The target is tRNA 2-thiouridine synthesizing protein A from Rhodobacterales: MTAGAEIDARGLLCPLPVLRLRKALLSLSPGARAVLIATDPAAIIDVPHFCAEAGHRLLGMQDRPDGARAYTVQRGPDPSPDIQTDMTP

The starting design is a 94-residue minibinder: SLRRFEEAFINFMFILANHYGVGSPRTERRLTRFLKKKFKEFKKASKKEREKLIDKIAEDFEREFSYLSEEFREIARRLIRALMKRFGRMLEQQ

Modelled complex:
């Protein structure tokens, strides 16, 4: 099981929750999971949007007793290997 | 890539449906069929037509999935609008 990260973004508004998630995911290996905890009403839209753009996978959403929502995201693979084939003589 | 975005879009609708307790293999098949049809239509449309098409897609979603909970449908319509707008921008960049 790959070590994950938890990002507390409660009280933060767009674009801060997703920026924090992006930073955390860049520090993780492909396949590792991060949990974003956000109260921003836009996050239910912004998190899927970010995952679609960056190639990550949203695994689920869970409501918390404190009114926040936890988004579990799995870091996607690194960029296409096309770059490797173009650079190798 | 456009294909990866389309697949992620469909997956997000599944996650949302499951969260609101309306997820099922049948619902997932219907959502997939609906969205793939709309992606195809959206790709064929001009930039100007896409603005109008986003509203129509949200209306079509409401009619086709009216048997599902209002709570799910409300959020799903917002997600559809946001992600179709992004899809349009990606198509313009090709």

The site joins a helical stretch of the target, Pro41 to Glu53, to strands carrying Arg57 to Asp63 and Arg69. The binder's fourth helix lies against the helical stretch, while its first helix also reaches the strands. Nothing here is measured: all structures and outcomes are computed predictions. Each candidate carries mutations to the template, the best binder so far.

## Candidate 1

Are Phe5→Ile and Ile75→Tyr likely to hurt the interaction? Yes, severely, the prediction says. In the template, Phe5 rests on target Ala52 and Ile75 on target Ile44. Tyrosine may be too bulky for its spot, but the candidate has no reliable pose, and neither mutation is tested alone.

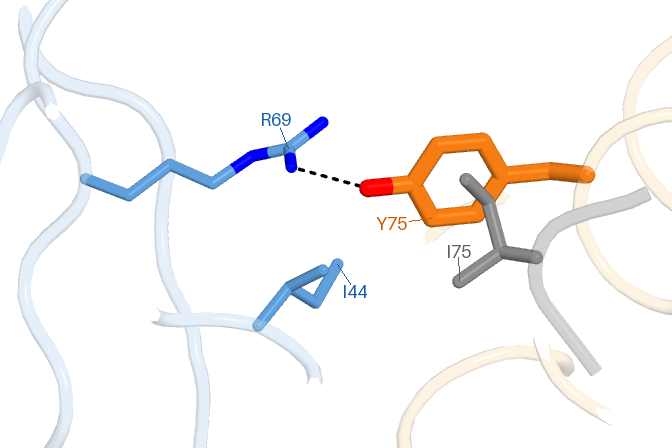
Ile75→Tyr beside target Ile44 and Arg69, with the old side chain gray, the new one orange and target residues blue. The close-ups each come from a single predicted structure, whose polar contacts are dashed; the text goes by what most predictions agree on, which may be fewer bonds.

## Candidate 2

How do Leu16→Val, Ile75→Val and Arg78→Lys rate? Harmful, most likely. Binder Leu16 and Arg78 only graze the target, so shortening Ile75 against target Ile44 is a plausible cause, though the new contacts are uncertain.

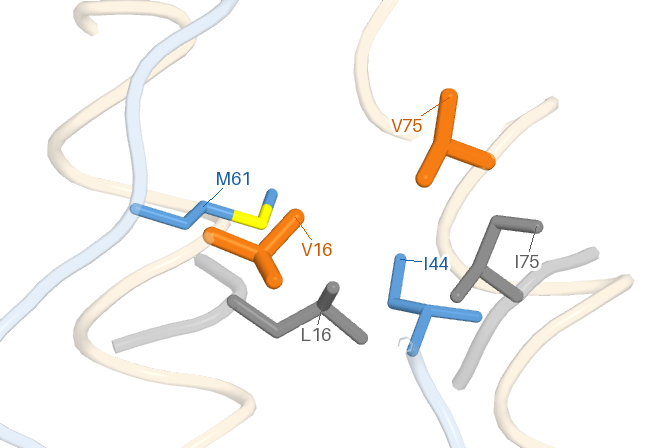
Leu16→Val and Ile75→Val near target Ile44 and Met61.

## Candidate 3

Does the candidate with Arg4→Gln, Phe12→Tyr and Arg86→Asn outperform the template? No, it is predicted to underperform, and its placement is unclear. Asparagine cannot keep Arg86's salt bridge to target Glu53, and tyrosine adds a hydroxyl to a ring that sits among target Pro48, Cys51, Ala52 and Leu58. Either could matter; binder Arg4 has no steady contact to lose.

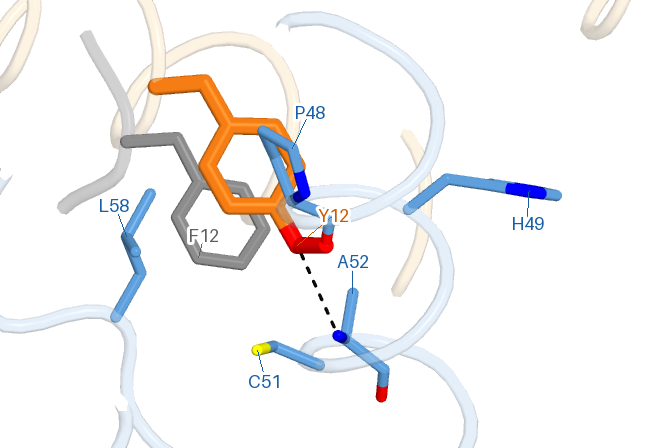
Phe12→Tyr among target Pro48, Cys51, Ala52 and Leu58.

## Candidate 4

Is the binder worse after Asn11→Tyr? Yes, it is expected to bind less well. Binder Asn11 hydrogen-bonds to the backbone of target Leu58. No dependable pose emerges with tyrosine, whose long side chain probably cannot reproduce that bond.

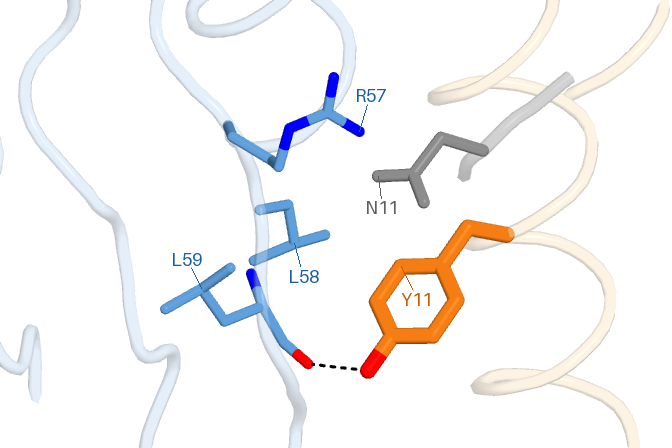
Asn11→Tyr beside target Arg57, Leu58 and Leu59.

## Candidate 5

Is the candidate with Phe5→Ala, Phe12→Lys and Leu79→Asn worse than the template? Yes, far worse in the prediction. All three original side chains make nonpolar contacts along the target helix, Leu79 with target Ile45 and Pro48. Small, charged and polar replacements presumably dismantle that packing, and no convincing pose remains.

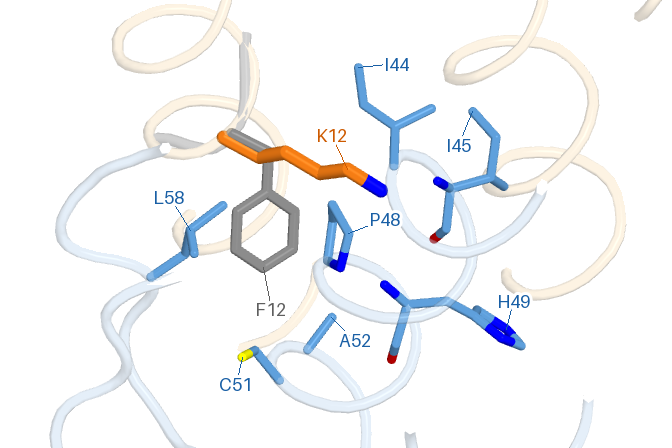
Phe12→Lys laid onto the template's pose, near target Pro48, Cys51, Ala52 and Leu58.

## Candidate 6

Do Leu83→Gln and Arg86→Lys reduce affinity? Yes, predicted affinity falls sharply. Both template residues lean on target His49, and Arg86 also pairs with target Glu53. Lysine keeps the charge while glutamine gives up a nonpolar surface, making glutamine the likelier cause, though there is no firm pose to check.

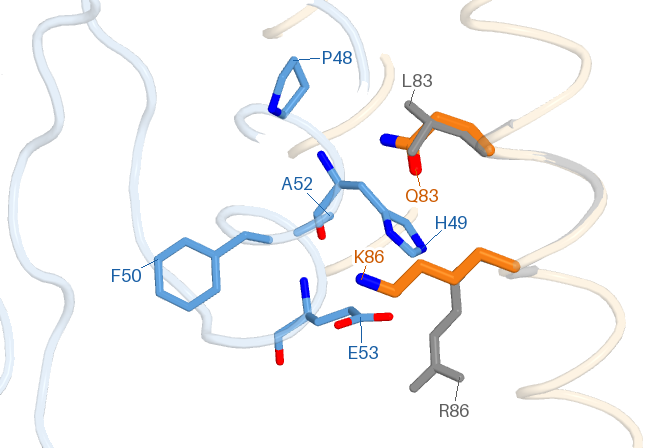
Leu83→Gln and Arg86→Lys laid onto the template's pose, near target His49 and Glu53.

## Candidate 7

Are Arg4→Gln, Asn11→Trp and Tyr20→Val likely to hurt? Yes, they are predicted to, and the pose becomes uncertain. Binder Tyr20 only brushes target Ile44 and Arg69, so the clearest thing at stake is again the bond from position 11 to the target backbone, which a large ring may disrupt.

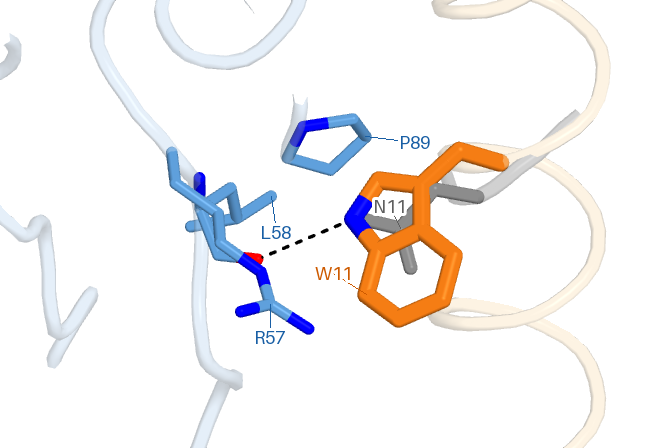
Asn11→Trp with target Arg57, Leu58 and Pro89.

## Candidate 8

How do Asn11→His and His19→Tyr rate? Beneficial, most likely, and this candidate becomes the template. His11 keeps the bond to the backbone of target Leu58 and adds packing against target Arg57. Tyr19 gives up histidine's bond to the backbone of target Met61 but still lies against that residue, and now packs and hydrogen-bonds with target Asp63 and Arg69. Its longer reach and its hydroxyl, which can both donate and accept, seem to suit that charged pair. Either mutation may supply the gain.

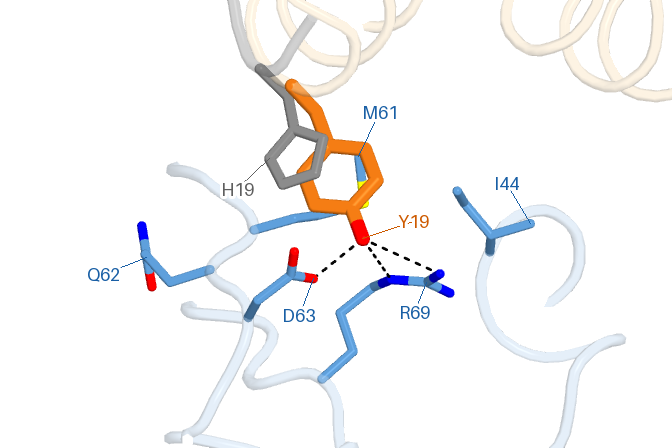
His19→Tyr with target Met61, Asp63 and Arg69.

## Candidate 9

Do His11→Ile, Arg78→Tyr and Leu79→Trp improve on the template? No, the candidate is predicted to fall far short, with no settled pose. Isoleucine's side chain cannot hydrogen-bond to target Leu58. Binder Arg78 and Leu79 both touch target Ile45, where two aromatic rings may be crowded.

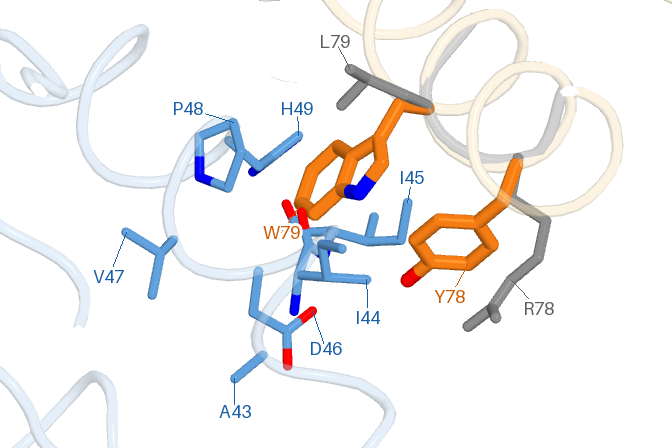
Leu79→Trp and Arg78→Tyr laid onto the template's pose, near target Ile44, Ile45 and Pro48.

## Candidate 10

Is the binder worse after Tyr20→Leu, Leu83→Phe and Arg86→Lys? No, it is predicted to bind far better, and all three are carried forward. Where Leu83 meets only target His49, Phe83 spreads across target Pro48, His49 and Ala52. Lys86 stays against target Glu53, and Leu20 loses tyrosine's contact with target Ile44. The broad ring is the likeliest source of the gain, though it is not tested alone. Lysine's presence here also strengthens the case against glutamine in candidate 6.

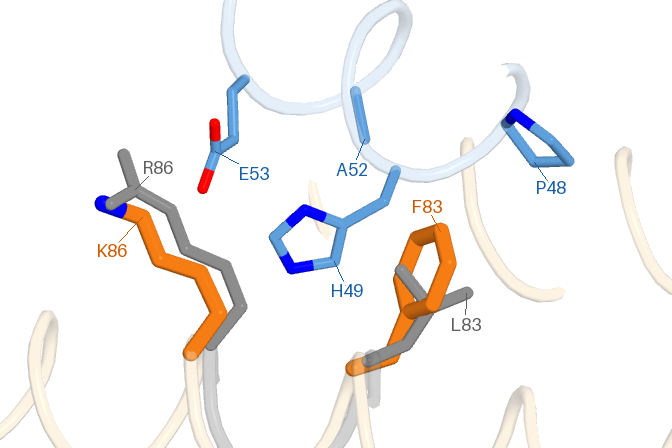
Leu83→Phe and Arg86→Lys with target Pro48, His49, Ala52 and Glu53.

## Candidate 11

Is the candidate with Phe12→Asn and Lys86→Leu worse than the template? Yes, its computed binding is far poorer. It loses both the ring against target Pro48 and Leu58 and the positive charge beside target Glu53. Without a trustworthy pose, the contacts cannot say which matters.

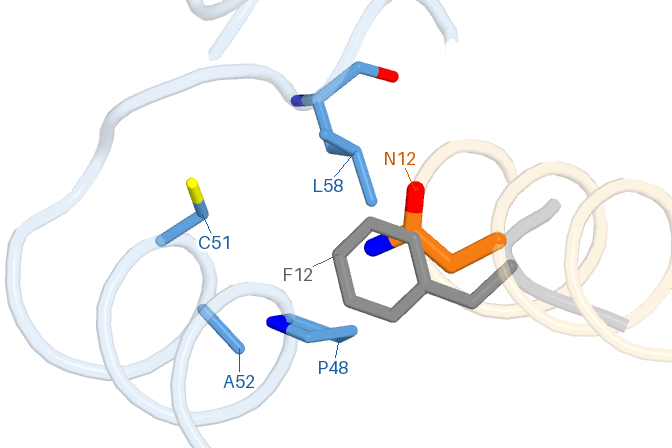
Phe12→Asn among target Pro48, Cys51, Ala52 and Leu58.

## Candidate 12

Do Phe5→Gly, Phe12→Met and Phe83→Met reduce affinity? Yes, modelled affinity drops steeply. Gly5 and Met83 make no steady contact, and Met12 keeps only target Pro48 and Leu58, so all three positions let go of target Ala52. Binder His11 also loses its backbone bond. New bonds from binder Lys86 to the target backbone and a salt bridge from binder Arg89 to target Glu53 apparently cannot compensate.

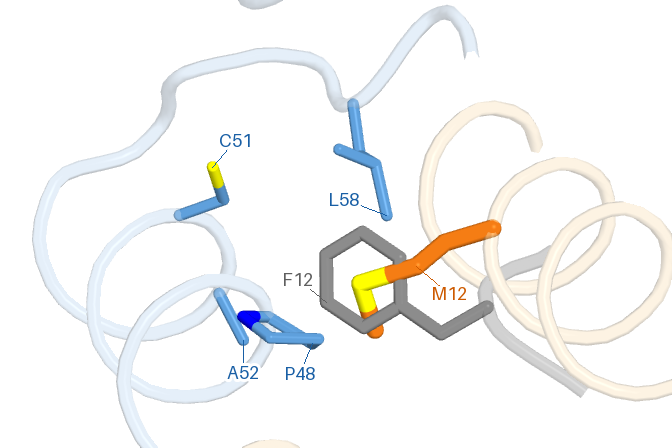
Phe12→Met among target Pro48, Cys51, Ala52 and Leu58.

## Candidate 13

Are Phe12→Thr, Tyr19→His and Ile75→Asp likely to hurt? Yes, the predicted loss is large. Thr12 touches only target Pro48. His19 keeps a hydrogen bond to target Arg69 but loses target Gln62 and Asp63, and Asp75 sets a charge against nonpolar target Ile44, which is probably costly. A new salt bridge from binder Lys86 to target Glu53 does not rescue the candidate.

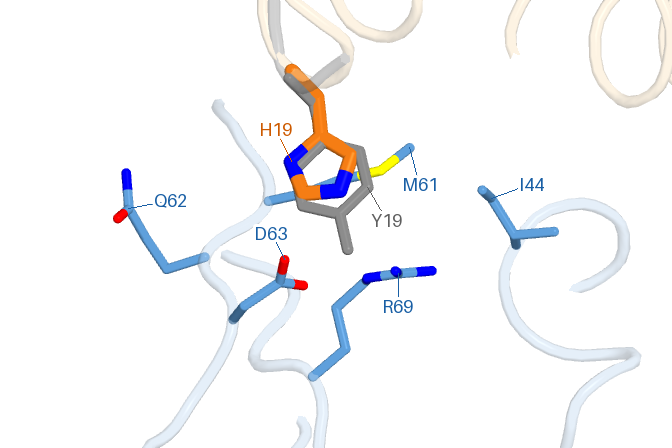
Tyr19→His with target Met61, Gln62, Asp63 and Arg69.

## Candidate 14

How does Phe12→Thr rate alone? Beneficial, the prediction says, and it joins the template. Threonine keeps target Pro48 but gives up target Cys51, Ala52 and Leu58. Elsewhere, binder Leu16 now settles on target Met61, and Lys86 forms a salt bridge with target Glu53. Threonine's compact shape may let the helices seat differently, though the other replacements here come with further mutations and establish no rule about size. The loss in candidate 13 now points to His19, Asp75 or both.

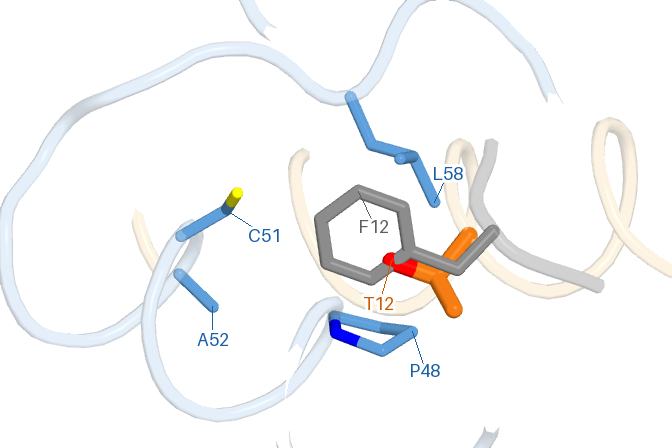
Phe12→Thr among target Pro48, Cys51, Ala52 and Leu58.

## Candidate 15

Does the candidate with Phe5→Tyr, Ile15→Met and Leu16→Glu outperform the template? No, it is expected to do much worse, and it has no clear pose. Binder Ile15 lies along target Leu58 to Met61, where flexible methionine may fit less snugly. Glutamate's charge near target Met61 and tyrosine's hydroxyl near target Ala52 could also disturb nonpolar packing.

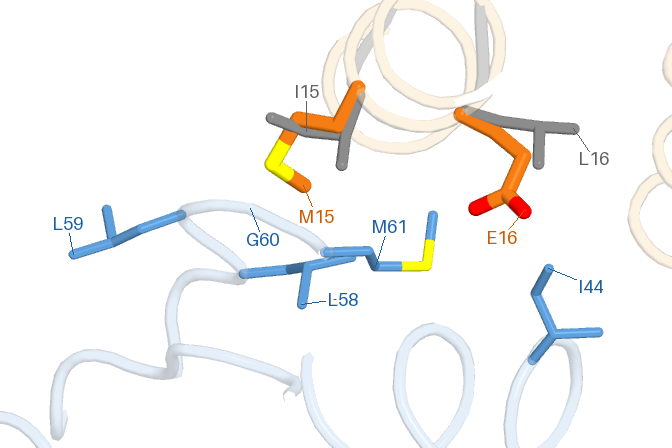
Ile15→Met and Leu16→Glu laid onto the template's pose, near target Ile44 and Leu58 to Met61.

## Candidate 16

Is the binder worse after His11→Asn, Ile15→Phe and Leu79→Tyr? Yes, predicted binding is much weaker. The template's His11 now hydrogen-bonds to target Arg57 as well as Leu58. Since asparagine serves in the starting design, the bulky rings at binder positions 15 and 79 seem likelier causes, but the new contacts are unresolved.

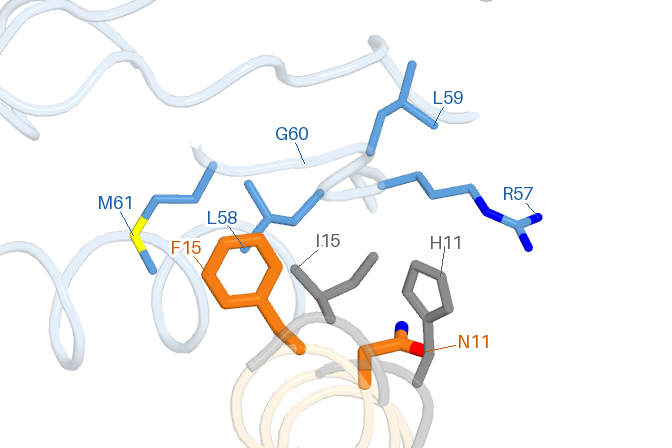
Ile15→Phe and His11→Asn along target Arg57 to Met61.

## Candidate 17

Does Leu79→Lys reduce affinity? Yes, predicted affinity falls greatly, and no reliable pose survives. Leucine covers target Ile45 and Pro48, a nonpolar patch that probably offers lysine nothing to offset burying its charge.

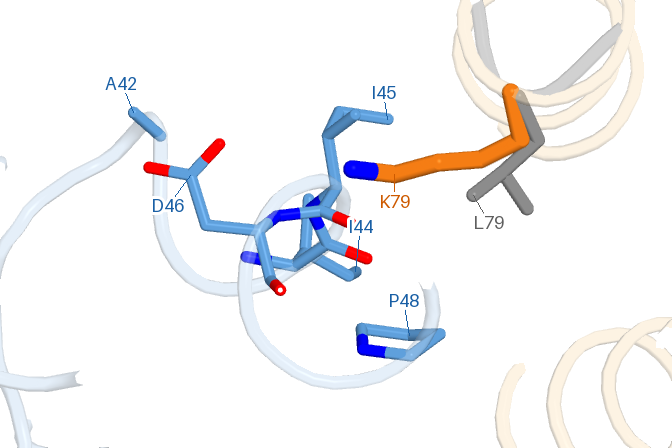
Leu79→Lys laid onto the template's pose, near target Ile45 and Pro48.

## What the target wants

The best design overall is candidate 14: SLRRFEEAFIHTMFILANYLGVGSPRTERRLTRFLKKKFKEFKKASKKEREKLIDKIAEDFEREFSYLSEEFREIARRLIRAFMKKFGRMLEQQ

It carries Asn11→His, Phe12→Thr, His19→Tyr, Tyr20→Leu, Leu83→Phe and Arg86→Lys. Its interface is modelled with confidence, and it is predicted to bind far better than the start.

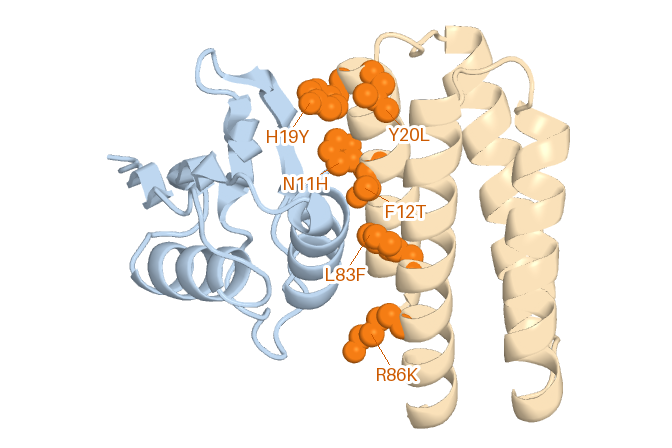
The final complex, with the target pale blue, the binder pale orange and side chains that differ from the start as orange spheres.

Along the target's strands, the predictions favor histidine at binder position 11 to bond with target Arg57 and the Leu58 backbone, aliphatic side chains at 15 and 16, and tyrosine at 19 to reach target Asp63 and Arg69. Along the target's helix, they favor phenylalanine at binder positions 5 and 83, threonine at 12, isoleucine at 75, leucine at 79, and a positive charge at 86 facing target Glu53.

They disfavor charged or polar residues at binder positions 75, 79 and 83, and large rings at 11, 15, 75 and 79. Only the benefit of Thr12 and the costs of Tyr11 and Lys79 rest on single mutations; the other preferences are inferred from combinations.